Q: The target is dynein light chain, from Opisthokonta: MSQVPIVKAFDMPEELKEEVFTVSLEAMENSMLEREIAATIKKELDKKCGKTWHVIVGKNFGSYVTHEKGCFIYYYIGSYAFLVFKSA

The starting antibody Fv, numbered sequentially along each chain, is: VH: QVQLVQSGAEVKKPGASVKVSCKASGYTIGNRFVNWVRQAPGQGLEWMGLIFAKFGLTNYAQKLQGRVTMTTDTSTSTAYMELRSLRSDDTAVYYCARDNRLREGHYWGQGTLVTVSS VL: DIQMTQSPSSLSASVGDRVTITCKASQNIFKRLGWYQQKPGKAPKRLIYSVDKLESGVPSRFSGSGSGTEFTLTISNLQPEDFATYYCQQESFTNNTFGQGTKLEIK

The predicted pose of the binder on its target:
């Protein structure tokens, strides 16, 4: 099966997408818990890419959010769904 | 202490396959990414791919798609890299590695020389 | 694929010198940049991760800098044991790339 993230929706430059995916994989290496994975991604993005990022990690959720231009992505890695966006 | 110990050198003919093992001690192999990197004689380092068994993830370098398979056996704490349809330009030292790009700590196996010659 | 171009390909320097090695990425890689040292017949040893973070046990004469597309490894007060080949590496989920290497020779 594909191991490349499956992007469902985005408003994000390609370079930033790669950073988000990389941080997501590092977070997944350090925890199985969705809350811990989300916290790690948020903290890294706030540090590297400016505040304020919001991250939801789960398997079955709906969402509707307002986000800063160029700072939104919804994707899957394996069975996990990730919603990552920046809002001022 | 984390340590990665690889299988011994191999000599293969073109068209054959090789399977290199990488035994981990000091941690559970499936709980960390394992990267595979090779280096042809006198050449630089080339990333081959990664496996993260905990989430069923593999990703292979584009040029090796279809020829490489990476697996783990958690019961023996061993990662494997199999390269098929060998060519002479696959002659290289093959390394397994566990690195985290966000954190201190890197661990590389000692390398496995695979020679492909007729 | 993200290309990593190192310069110079080789250089010679004397003990005590300060040398710099540059690595350029074909696109913004943020801080996904590490530096490796390799001696003949040995596995690579990571010196620096995340651009400027030293691995434990690496002498402070090694330093890294840069962001985005251009990165530098600096070795101050060059020592005889620093004779080696140096590689930069970018790491991302879909692509990992090493620079072609820089051979550092001591006069």
């Amino acid at each position: 099966m594909s191991q490349v993230p499956i992007v469902k929706a985005f408003d994000m430059p390609e370079e930033l997408k790669e950073e988000v995916f990389t941080v997501s994989l590092e977070a997944m290496e350090n925890s199985m818990l969705e809350r811990e994975i989300a916290a790690t991604i948020k903290k890294e993005l706030d540090k590297k890419c400016g505040k304020t990022w919001h991250v939801i990690v789960g398997k079955n959720f709906g969402s509707y959010v307002t986000h800063e231009k160029g700072c939104f992505i919804y994707y899957y890695i394996g069975s996990y769904a990730f919603l990552v966006f920046k809002s001022a | 202490q984390v340590q990665l110990v690889q299988s011994g050198a191999e000599v293969k003919k073109p068209g054959a396959s090789v399977k290199v093992s990488c035994k981990a001690s000091g941690y559970t192999i499936g709980n960390r990414f394992v990267n595979w990197v090779r280096q042809a004689p006198g050449q630089g380092l080339e990333w081959m791919g990664l496996i993260f068994a905990k989430f069923g993830l593999t990703n292979y370098a584009q040029k090796l798609q279809g020829r490489v398979t990476m697996t783990t056996d958690t019961s023996t704490s061993t990662a494997y890299m199999e390269l098929r349809s060998l060519r002479s330009d696959d002659t290289a030292v093959y390394y397994c590695a566990r690195d985290n790009r966000l954190r201190e700590g890197h661990y590389w196996g000692q390398g496995t020389l695979v020679t492909v010659s007729s | 694929d993200i290309q990593m171009t190192q310069s110079p390909s080789s250089l010679s320097a004397s003990v005590g010198d300060r040398v710099t090695i540059t690595c350029k990425a074909s696109q913004n890689i943020f801080k996904r940049l590490g530096w490796y040292q390799q001696k003949p017949g040995k596995a690579p040893k990571r010196l620096i991760y995340s651009v400027d973070k030293l691995e434990s046990g690496v002498p402070s004469r090694f330093s890294g800098s840069g962001s985005g597309t251009e990165f530098t490894l600096t070795i101050s007060n060059l020592q005889p044991e620093d004779f080696a080949t140096y590689y930069c590496q970018q790491e991302s989920f879909t692509n990992n790339t090493f620079g072609q290497g820089t051979k550092l020779e001591i006069k």

A: Every structure and effect here comes from computation, and none has experimental confirmation.

Q: Heavy Thr58 grazes target Gln3, and heavy Asn100 grazes target Glu26 and Glu29. Does heavy T58I/N100Q improve or worsen predicted binding?

A: Neither; it looks neutral, so the starting sequence remains the working design. Ile58 lies against target Ser2 and makes backbone hydrogen bonds with Ser2 and Gln3, while Gln100 brushes target Asn30. Contacts with a chain end, which is often flexible, may be worth little.

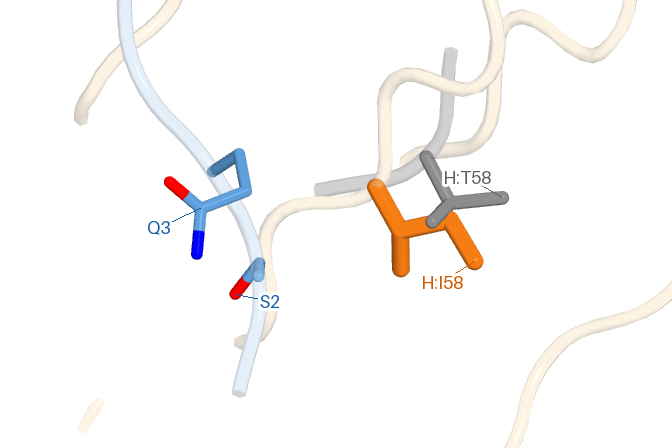
Heavy T58I is shown beside target Ser2 and Gln3, with the old side chain gray, the new one orange and target residues blue. Throughout, dashed lines are the polar contacts of just the one model drawn; some don't hold up in repeat predictions, and the text doesn't count them.

Q: With heavy T58V replacing that same threonine near target Gln3, is the mutant predicted to bind more tightly or more loosely?

A: About as well, and Thr58 stays. Valine only skims target Ser2 and Gln3, which suggests that this position is peripheral.

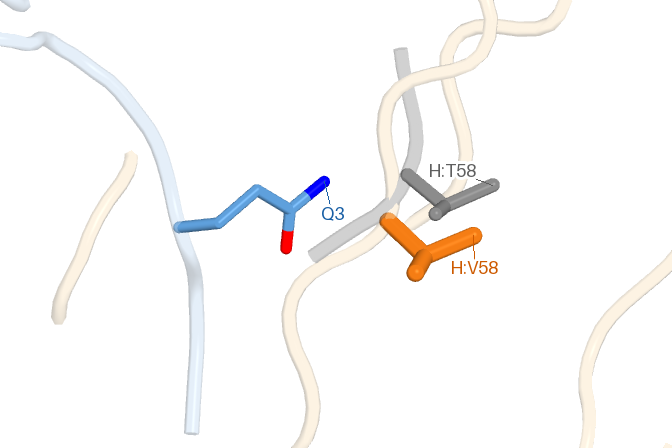
Heavy T58V is shown with target Gln3.

Q: Heavy Leu57 touches target Ile77. Light Arg32 touches target Glu18 and Thr22 and forms a salt bridge with Glu19. Is heavy L57F with light R32E expected to bind more tightly than the working design?

A: No, far less tightly, and it is dropped. The mutant has no reliable predicted placement. Putting a negative charge beside the target's glutamates is a plausible cause, though the phenylalanine's share is unknown.

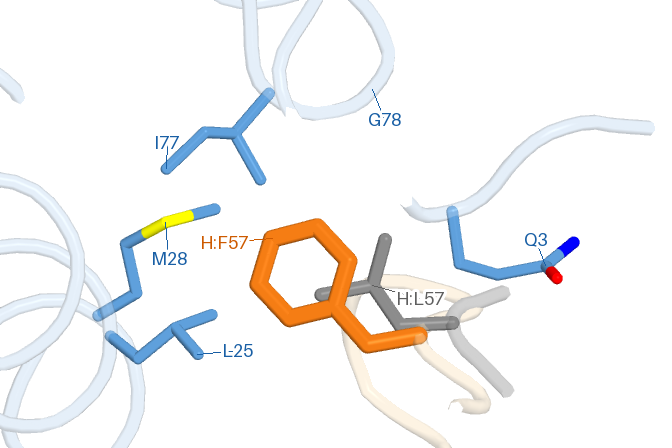
Heavy L57F, laid onto the earlier design's pose, is shown with target Gln3, Leu25, Met28, Ile77 and Gly78.

Q: Heavy Arg32 rests against target Glu29, and light Phe93 against target Val4, Pro5 and Leu25. Does heavy R32H with light F93Y impair predicted binding?

A: No, it greatly improves it, and this becomes the working design. His32 adds a hydrogen bond to Glu29. Tyr93 keeps Pro5 and Leu25, reaches target Glu18, Phe21 and Thr22, and has a backbone hydrogen bond with Thr22. Heavy Phe52 and Phe55 also gain contact with Leu25. Fuller coverage of this helix probably helps, but neither substitution can take sole credit.

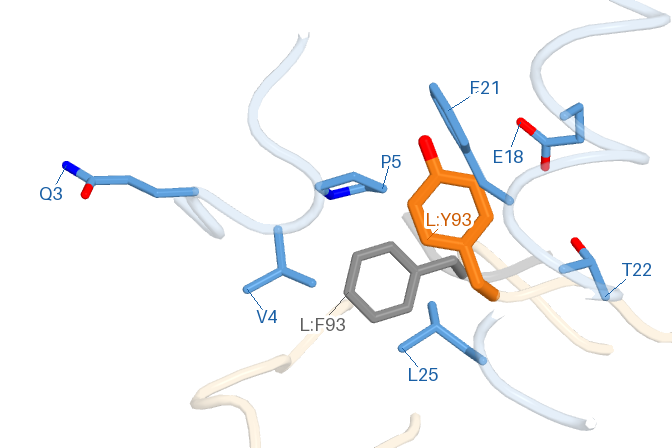
Light F93Y is shown with target Gln3, Val4, Pro5, Glu18, Phe21, Thr22 and Leu25.

Q: Light Thr94 touches target Glu18 and hydrogen-bonds to it. Does light T94K give better predicted affinity?

A: Yes, better, and Lys94 joins the working design. It stays against Glu18 but loses the hydrogen bond, so the contacts alone don't explain the gain. A positive charge may suit this acidic surface even without a salt bridge.

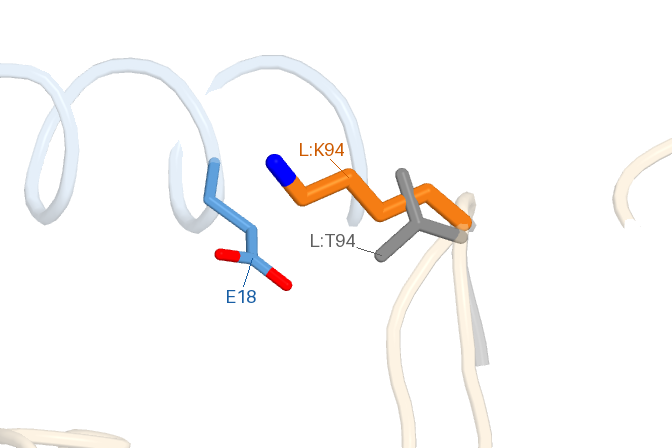
Light T94K is shown with target Glu18.

Q: Heavy Leu57 now touches target Val4, while light Tyr93 spans target Pro5 and the helix from Glu18 to Leu25. Is predicted binding preserved in heavy L57T with light Y93F?

A: No, it is sharply reduced, and both are discarded. The binder shifts: Thr57 meets target Cys49 and Gly50, Phe93 meets target Glu44, and heavy Phe55 leaves Leu25. The starting design held the original site with Phe93, so the missing hydroxyl is unlikely to explain everything.

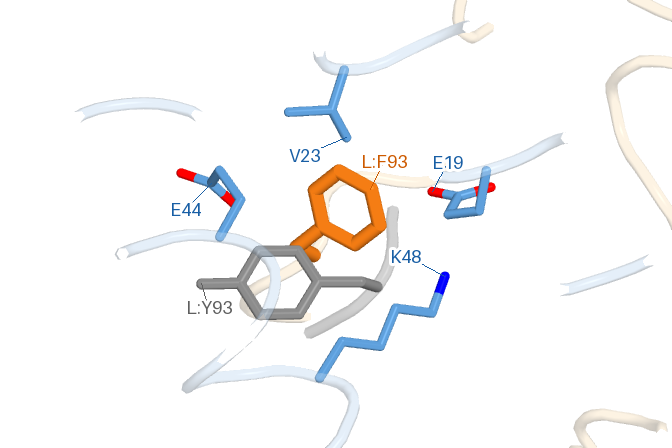
Light Y93F, with the old binder laid onto the new pose, is shown with target Glu19, Val23, Glu44 and Lys48.

Q: Heavy Phe33 contacts target Leu25 and Glu29, with a backbone hydrogen bond to the latter. Light Arg32 touches target Thr22 and now forms salt bridges with Glu18 and Glu19. What does heavy F33W with light R32A do to predicted binding?

A: It makes it much worse, and the pair is left behind. No dependable pose emerges. Alanine cannot form those salt bridges and tryptophan may crowd the helix; either could be responsible.

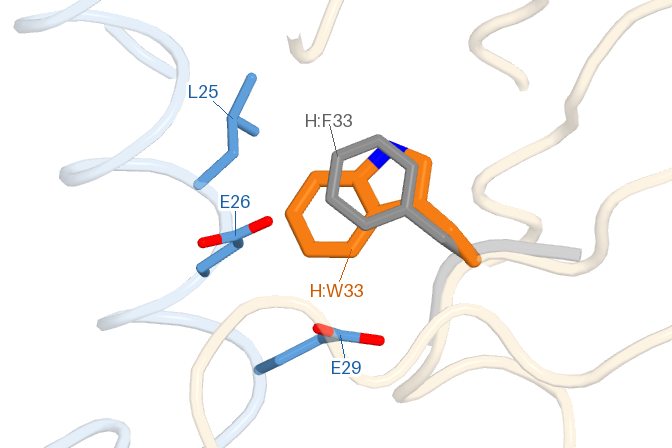
Heavy F33W, laid onto the earlier design's pose, is shown with target Leu25, Glu26 and Glu29.

Q: Heavy Arg103 lies against target Asn30, and light Ser92 hydrogen-bonds to target Glu18. Should heavy R103K with light S92Y bind more tightly or more loosely?

A: Far more loosely in the prediction, so neither is kept. Lys103 hardly reaches Asn30. Tyr92 touches target Glu18, Glu19 and Thr22 but lacks serine's hydrogen bond. Heavy Arg101 loses a salt bridge to target Glu26, and heavy Phe55 loses Leu25. The bulky ring may disturb the fit, though it is not tested alone.

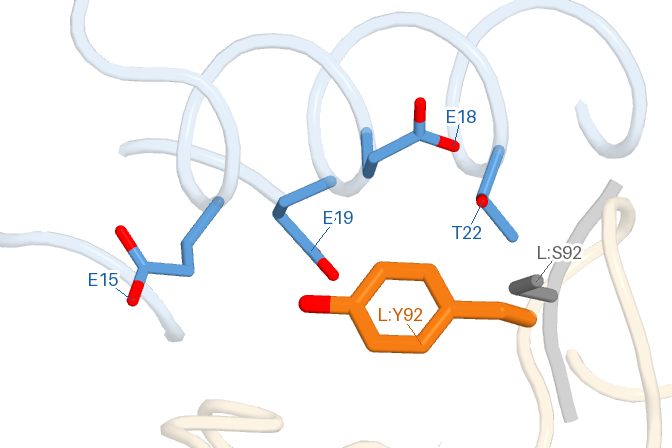
Light S92Y is shown with target Glu15, Glu18, Glu19 and Thr22.

Q: Heavy Phe52 covers target Leu25 and Glu29, and light Gln27 touches target Glu15. Is heavy F52Q with light Q27E predicted to bind more tightly?

A: No, much less tightly, and the working design stands. Neither new residue holds a lasting contact, and the binder moves, taking heavy Phe55 from target Leu25 and Ile77 to Ile37 and Ser79. Lost hydrophobic cover and repulsion from Glu15 could both contribute.

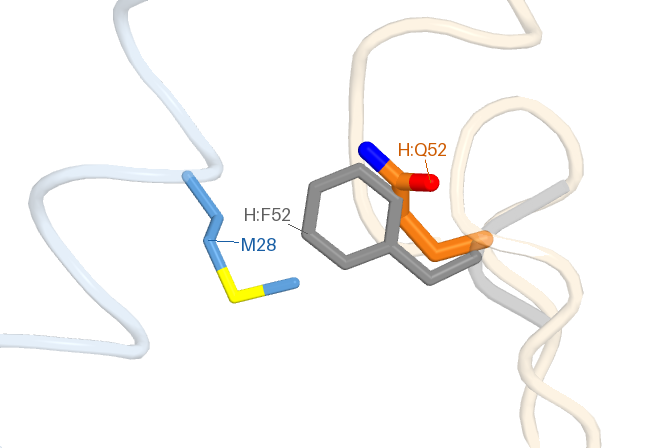
Heavy F52Q, with the old binder laid onto the new pose, is shown with target Met28.

Q: Heavy His32 hydrogen-bonds to target Glu29, and heavy Leu57 touches target Val4. Does heavy H32K/L57Y impair modelled binding?

A: No, it is left about intact, with no gain to carry forward. Lys32 stays against Glu29 and hydrogen-bonds to target Asn30 instead, while Tyr57 keeps Val4. Both positions seem to allow alternatives that retain similar contacts.

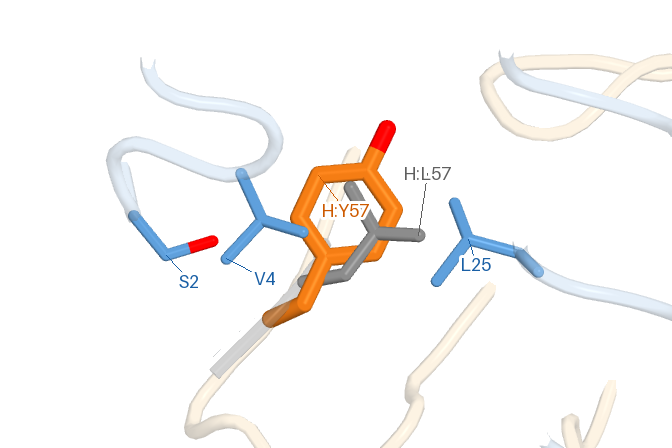
Heavy L57Y is shown with target Ser2, Val4 and Leu25.

Q: Heavy Asn100 now hydrogen-bonds to target Glu29 and Asn30, and light Tyr93 lies across target Pro5, Phe21 and their neighbors. Does heavy N100V with light Y93Q give better predicted affinity?

A: No, far poorer, and it is set aside. The mutant cannot be placed with confidence. Valine's side chain cannot hydrogen-bond, and glutamine lacks a ring to cover the hydrophobic patch, so both are plausible causes.

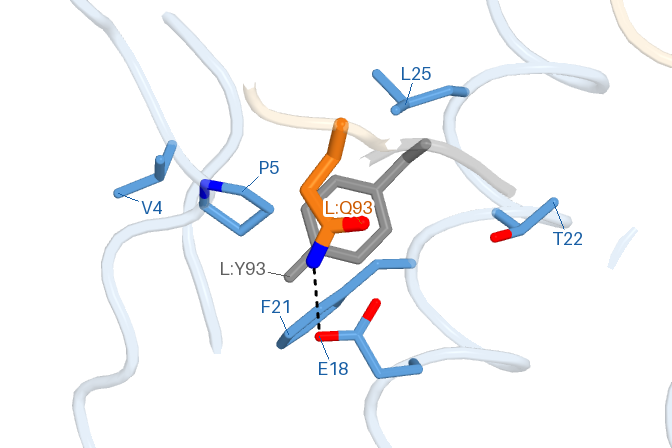
Light Y93Q is shown with target Val4, Pro5, Glu18, Phe21, Thr22 and Leu25.

Q: Heavy Lys54 touches target Met32, and light Phe30 sits against target Glu15, Leu16, Glu19 and Cys49. Is predicted binding preserved in heavy K54D with light F30L?

A: No, it is reduced, and neither is adopted. Asp54 has no persistent contact, Leu30 retains only Glu19, and heavy His32 loses its hydrogen bond to target Glu29. Leucine may fill the site less well, and aspartate adds negative charge near an acidic target.

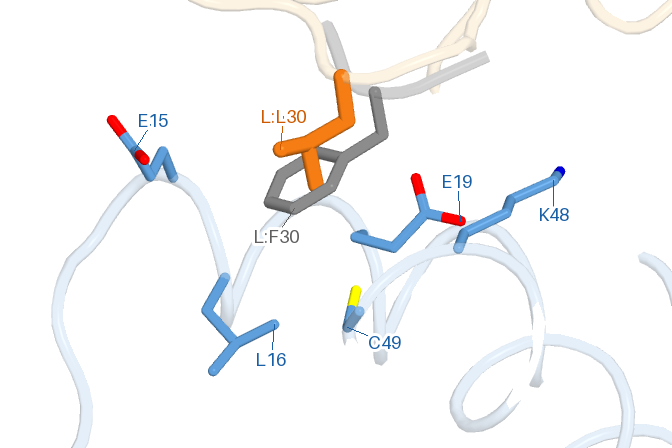
Light F30L is shown with target Glu15, Leu16, Glu19, Lys48 and Cys49.

Q: Does heavy N100Q alone, replacing the asparagine bonded to target Glu29 and Asn30, improve or worsen predicted binding?

A: Neither, so Asn100 stays. Glutamine only brushes Asn30, suggesting that those hydrogen bonds are dispensable. That points more suspicion at light Y93Q in the earlier pair, although valine at heavy 100 could have its own cost.

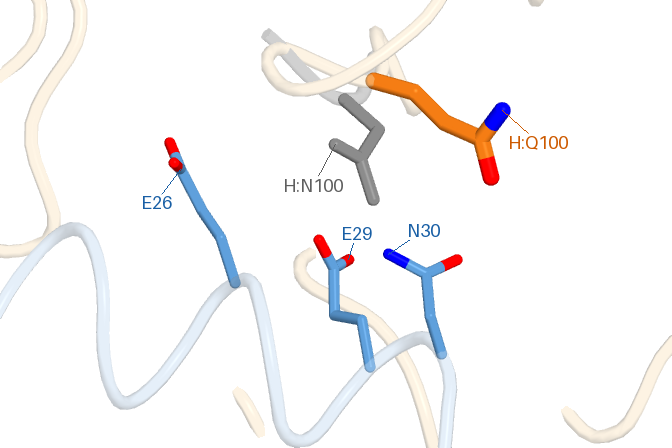
Heavy N100Q is shown with target Glu26, Glu29 and Asn30.

Q: Heavy N100S with light F30N changes that same asparagine and the ring beside target Leu16 and Cys49. Is predicted binding tighter or looser?

A: Much looser, and the mutant is dropped. No trustworthy pose is found. Since Asn100's hydrogen bonds seem expendable, the lost ring is the likelier cause, though the pair cannot prove it.

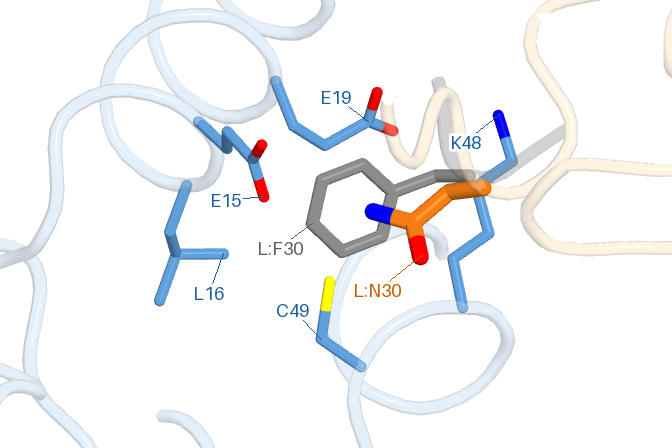
Light F30N, laid onto the earlier design's pose, is shown with target Glu15, Leu16, Glu19, Lys48 and Cys49.

Q: Light F30K alone replaces the ring between target Glu15, Leu16, Glu19 and Cys49. Is it expected to bind more tightly?

A: No, far less tightly, and Phe30 remains. The placement again becomes uncertain, this time from a single substitution. Despite the nearby glutamates, a positive charge apparently cannot stand in for a broad hydrophobic ring.

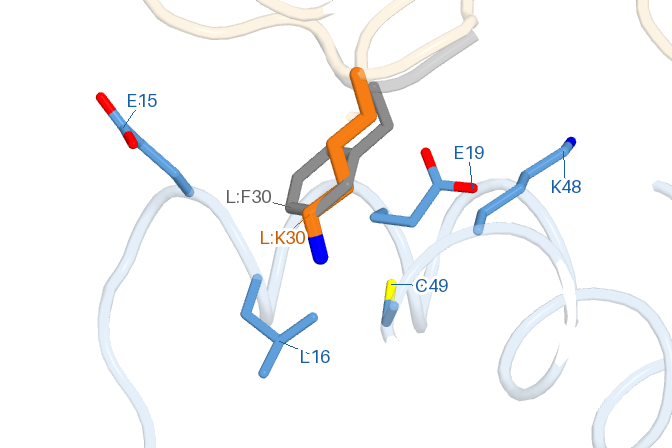
Light F30K, laid onto the earlier design's pose, is shown with target Glu15, Leu16, Glu19, Lys48 and Cys49.

Q: Heavy Phe33 sits against target Leu25 and Glu29. Does heavy F33Y impair predicted binding?

A: No, it is essentially unchanged, as is the working design. Tyr33 keeps Leu25 and the backbone hydrogen bond with Glu29, so the hydroxyl seems tolerated without adding anything useful.

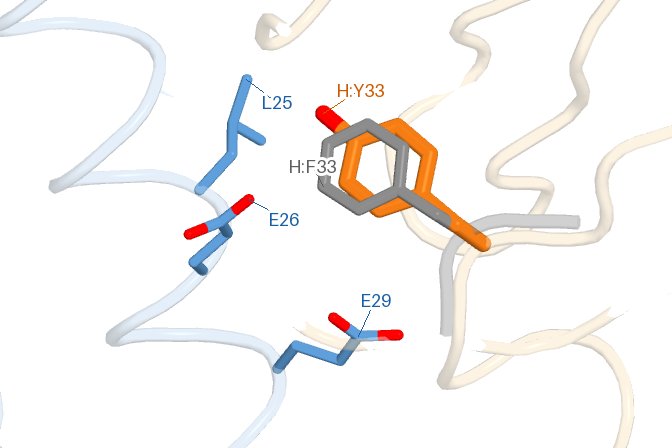
Heavy F33Y is shown with target Leu25, Glu26 and Glu29.

Q: Heavy Asn31 grazes target Glu29, and light Phe30 occupies the site by target Leu16 and Cys49. Does heavy N31D with light F30Y give better predicted affinity?

A: No, about equal, so neither is taken up. Asp31 remains marginal, while Tyr30 keeps all of phenylalanine's contacts. Set beside leucine, asparagine and lysine, this suggests that the aromatic ring is what matters.

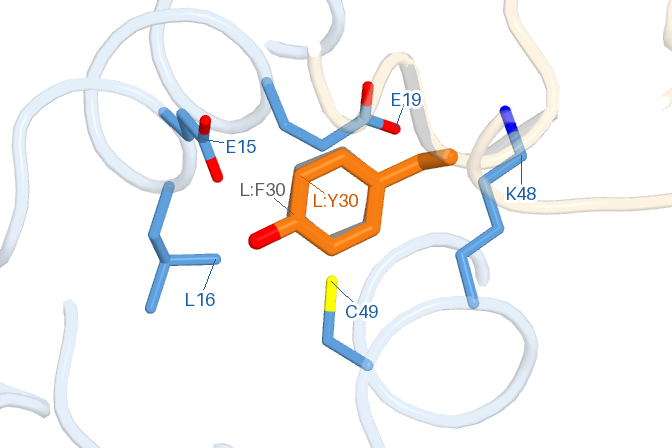
Light F30Y is shown with target Glu15, Leu16, Glu19, Lys48 and Cys49.

Q: Heavy Arg103 rests on target Asn30, and light Asn95 skims target Glu18. Is predicted binding preserved in heavy R103N with light N95S?

A: Preserved and improved, and both enter the working design. Asn103 only grazes Asn30, Ser95 makes no consistent contact, and heavy Asn100 loses its hydrogen bond to Asn30. An unfavorable approach of light Glu91 to target Glu26 disappears, but it also disappears in mutants that gain nothing. The contacts leave this result unexplained.

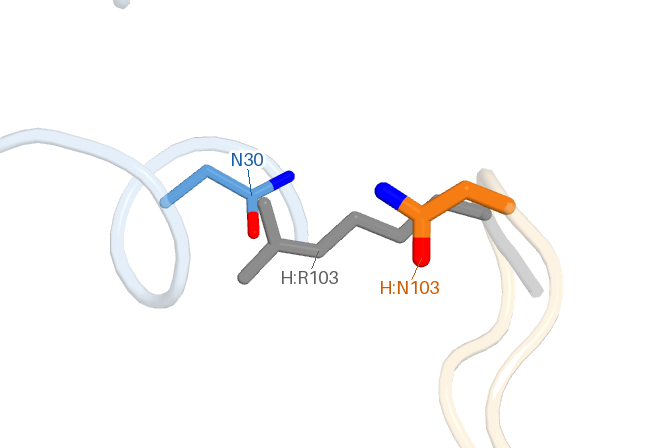
Heavy R103N is shown with target Asn30.

Q: Which design is best overall?

A: This last one, carrying heavy R32H/R103N and light F93Y/T94K/N95S. It has a confidently modelled interface and is predicted to bind far better than the start: VH: QVQLVQSGAEVKKPGASVKVSCKASGYTIGNHFVNWVRQAPGQGLEWMGLIFAKFGLTNYAQKLQGRVTMTTDTSTSTAYMELRSLRSDDTAVYYCARDNRLNEGHYWGQGTLVTVSS VL: DIQMTQSPSSLSASVGDRVTITCKASQNIFKRLGWYQQKPGKAPKRLIYSVDKLESGVPSRFSGSGSGTEFTLTISNLQPEDFATYYCQQESYKSNTFGQGTKLEIK

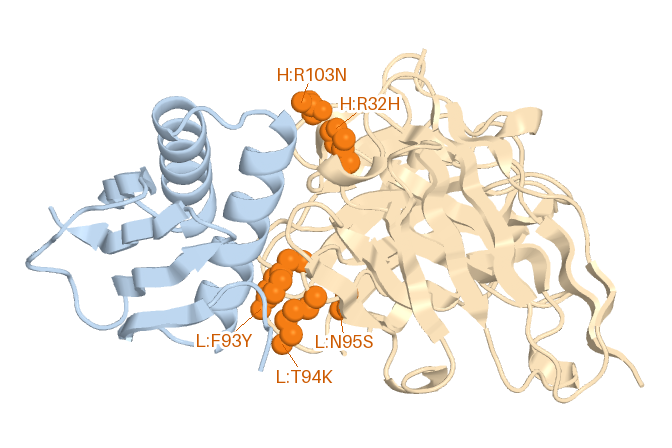
The final complex is shown with the target pale blue, the binder pale orange and side chains that differ from the start as orange spheres.

Q: What does this target want from a binder?

A: The predictions favor aromatic cover along the target's acidic helix from Glu15 to Asn30. Light 30 calls for phenylalanine or tyrosine against target Leu16 and Cys49. Light Tyr93 covers target Pro5, Phe21 and Leu25, with heavy Phe33, Phe52 and Phe55 also gathered around Leu25; tyrosine serves equally at heavy 33.

Around these rings, the favored design offers the target's glutamates positive or hydrogen-bonding partners: light Arg32 for Glu18 and Glu19, light Ser92 and Lys94 for Glu18, and heavy His32 for Glu29. Heavy 58 and 100 accept conservative changes, and heavy 103 need not be arginine.

The clearest thing to avoid is a nonaromatic residue at light 30. On evidence from paired substitutions only, the predictions also disfavor losing the rings at light 93 or heavy 52, replacing light Arg32, enlarging light Ser92, and adding acidic side chains where the binder presses against the target's glutamates.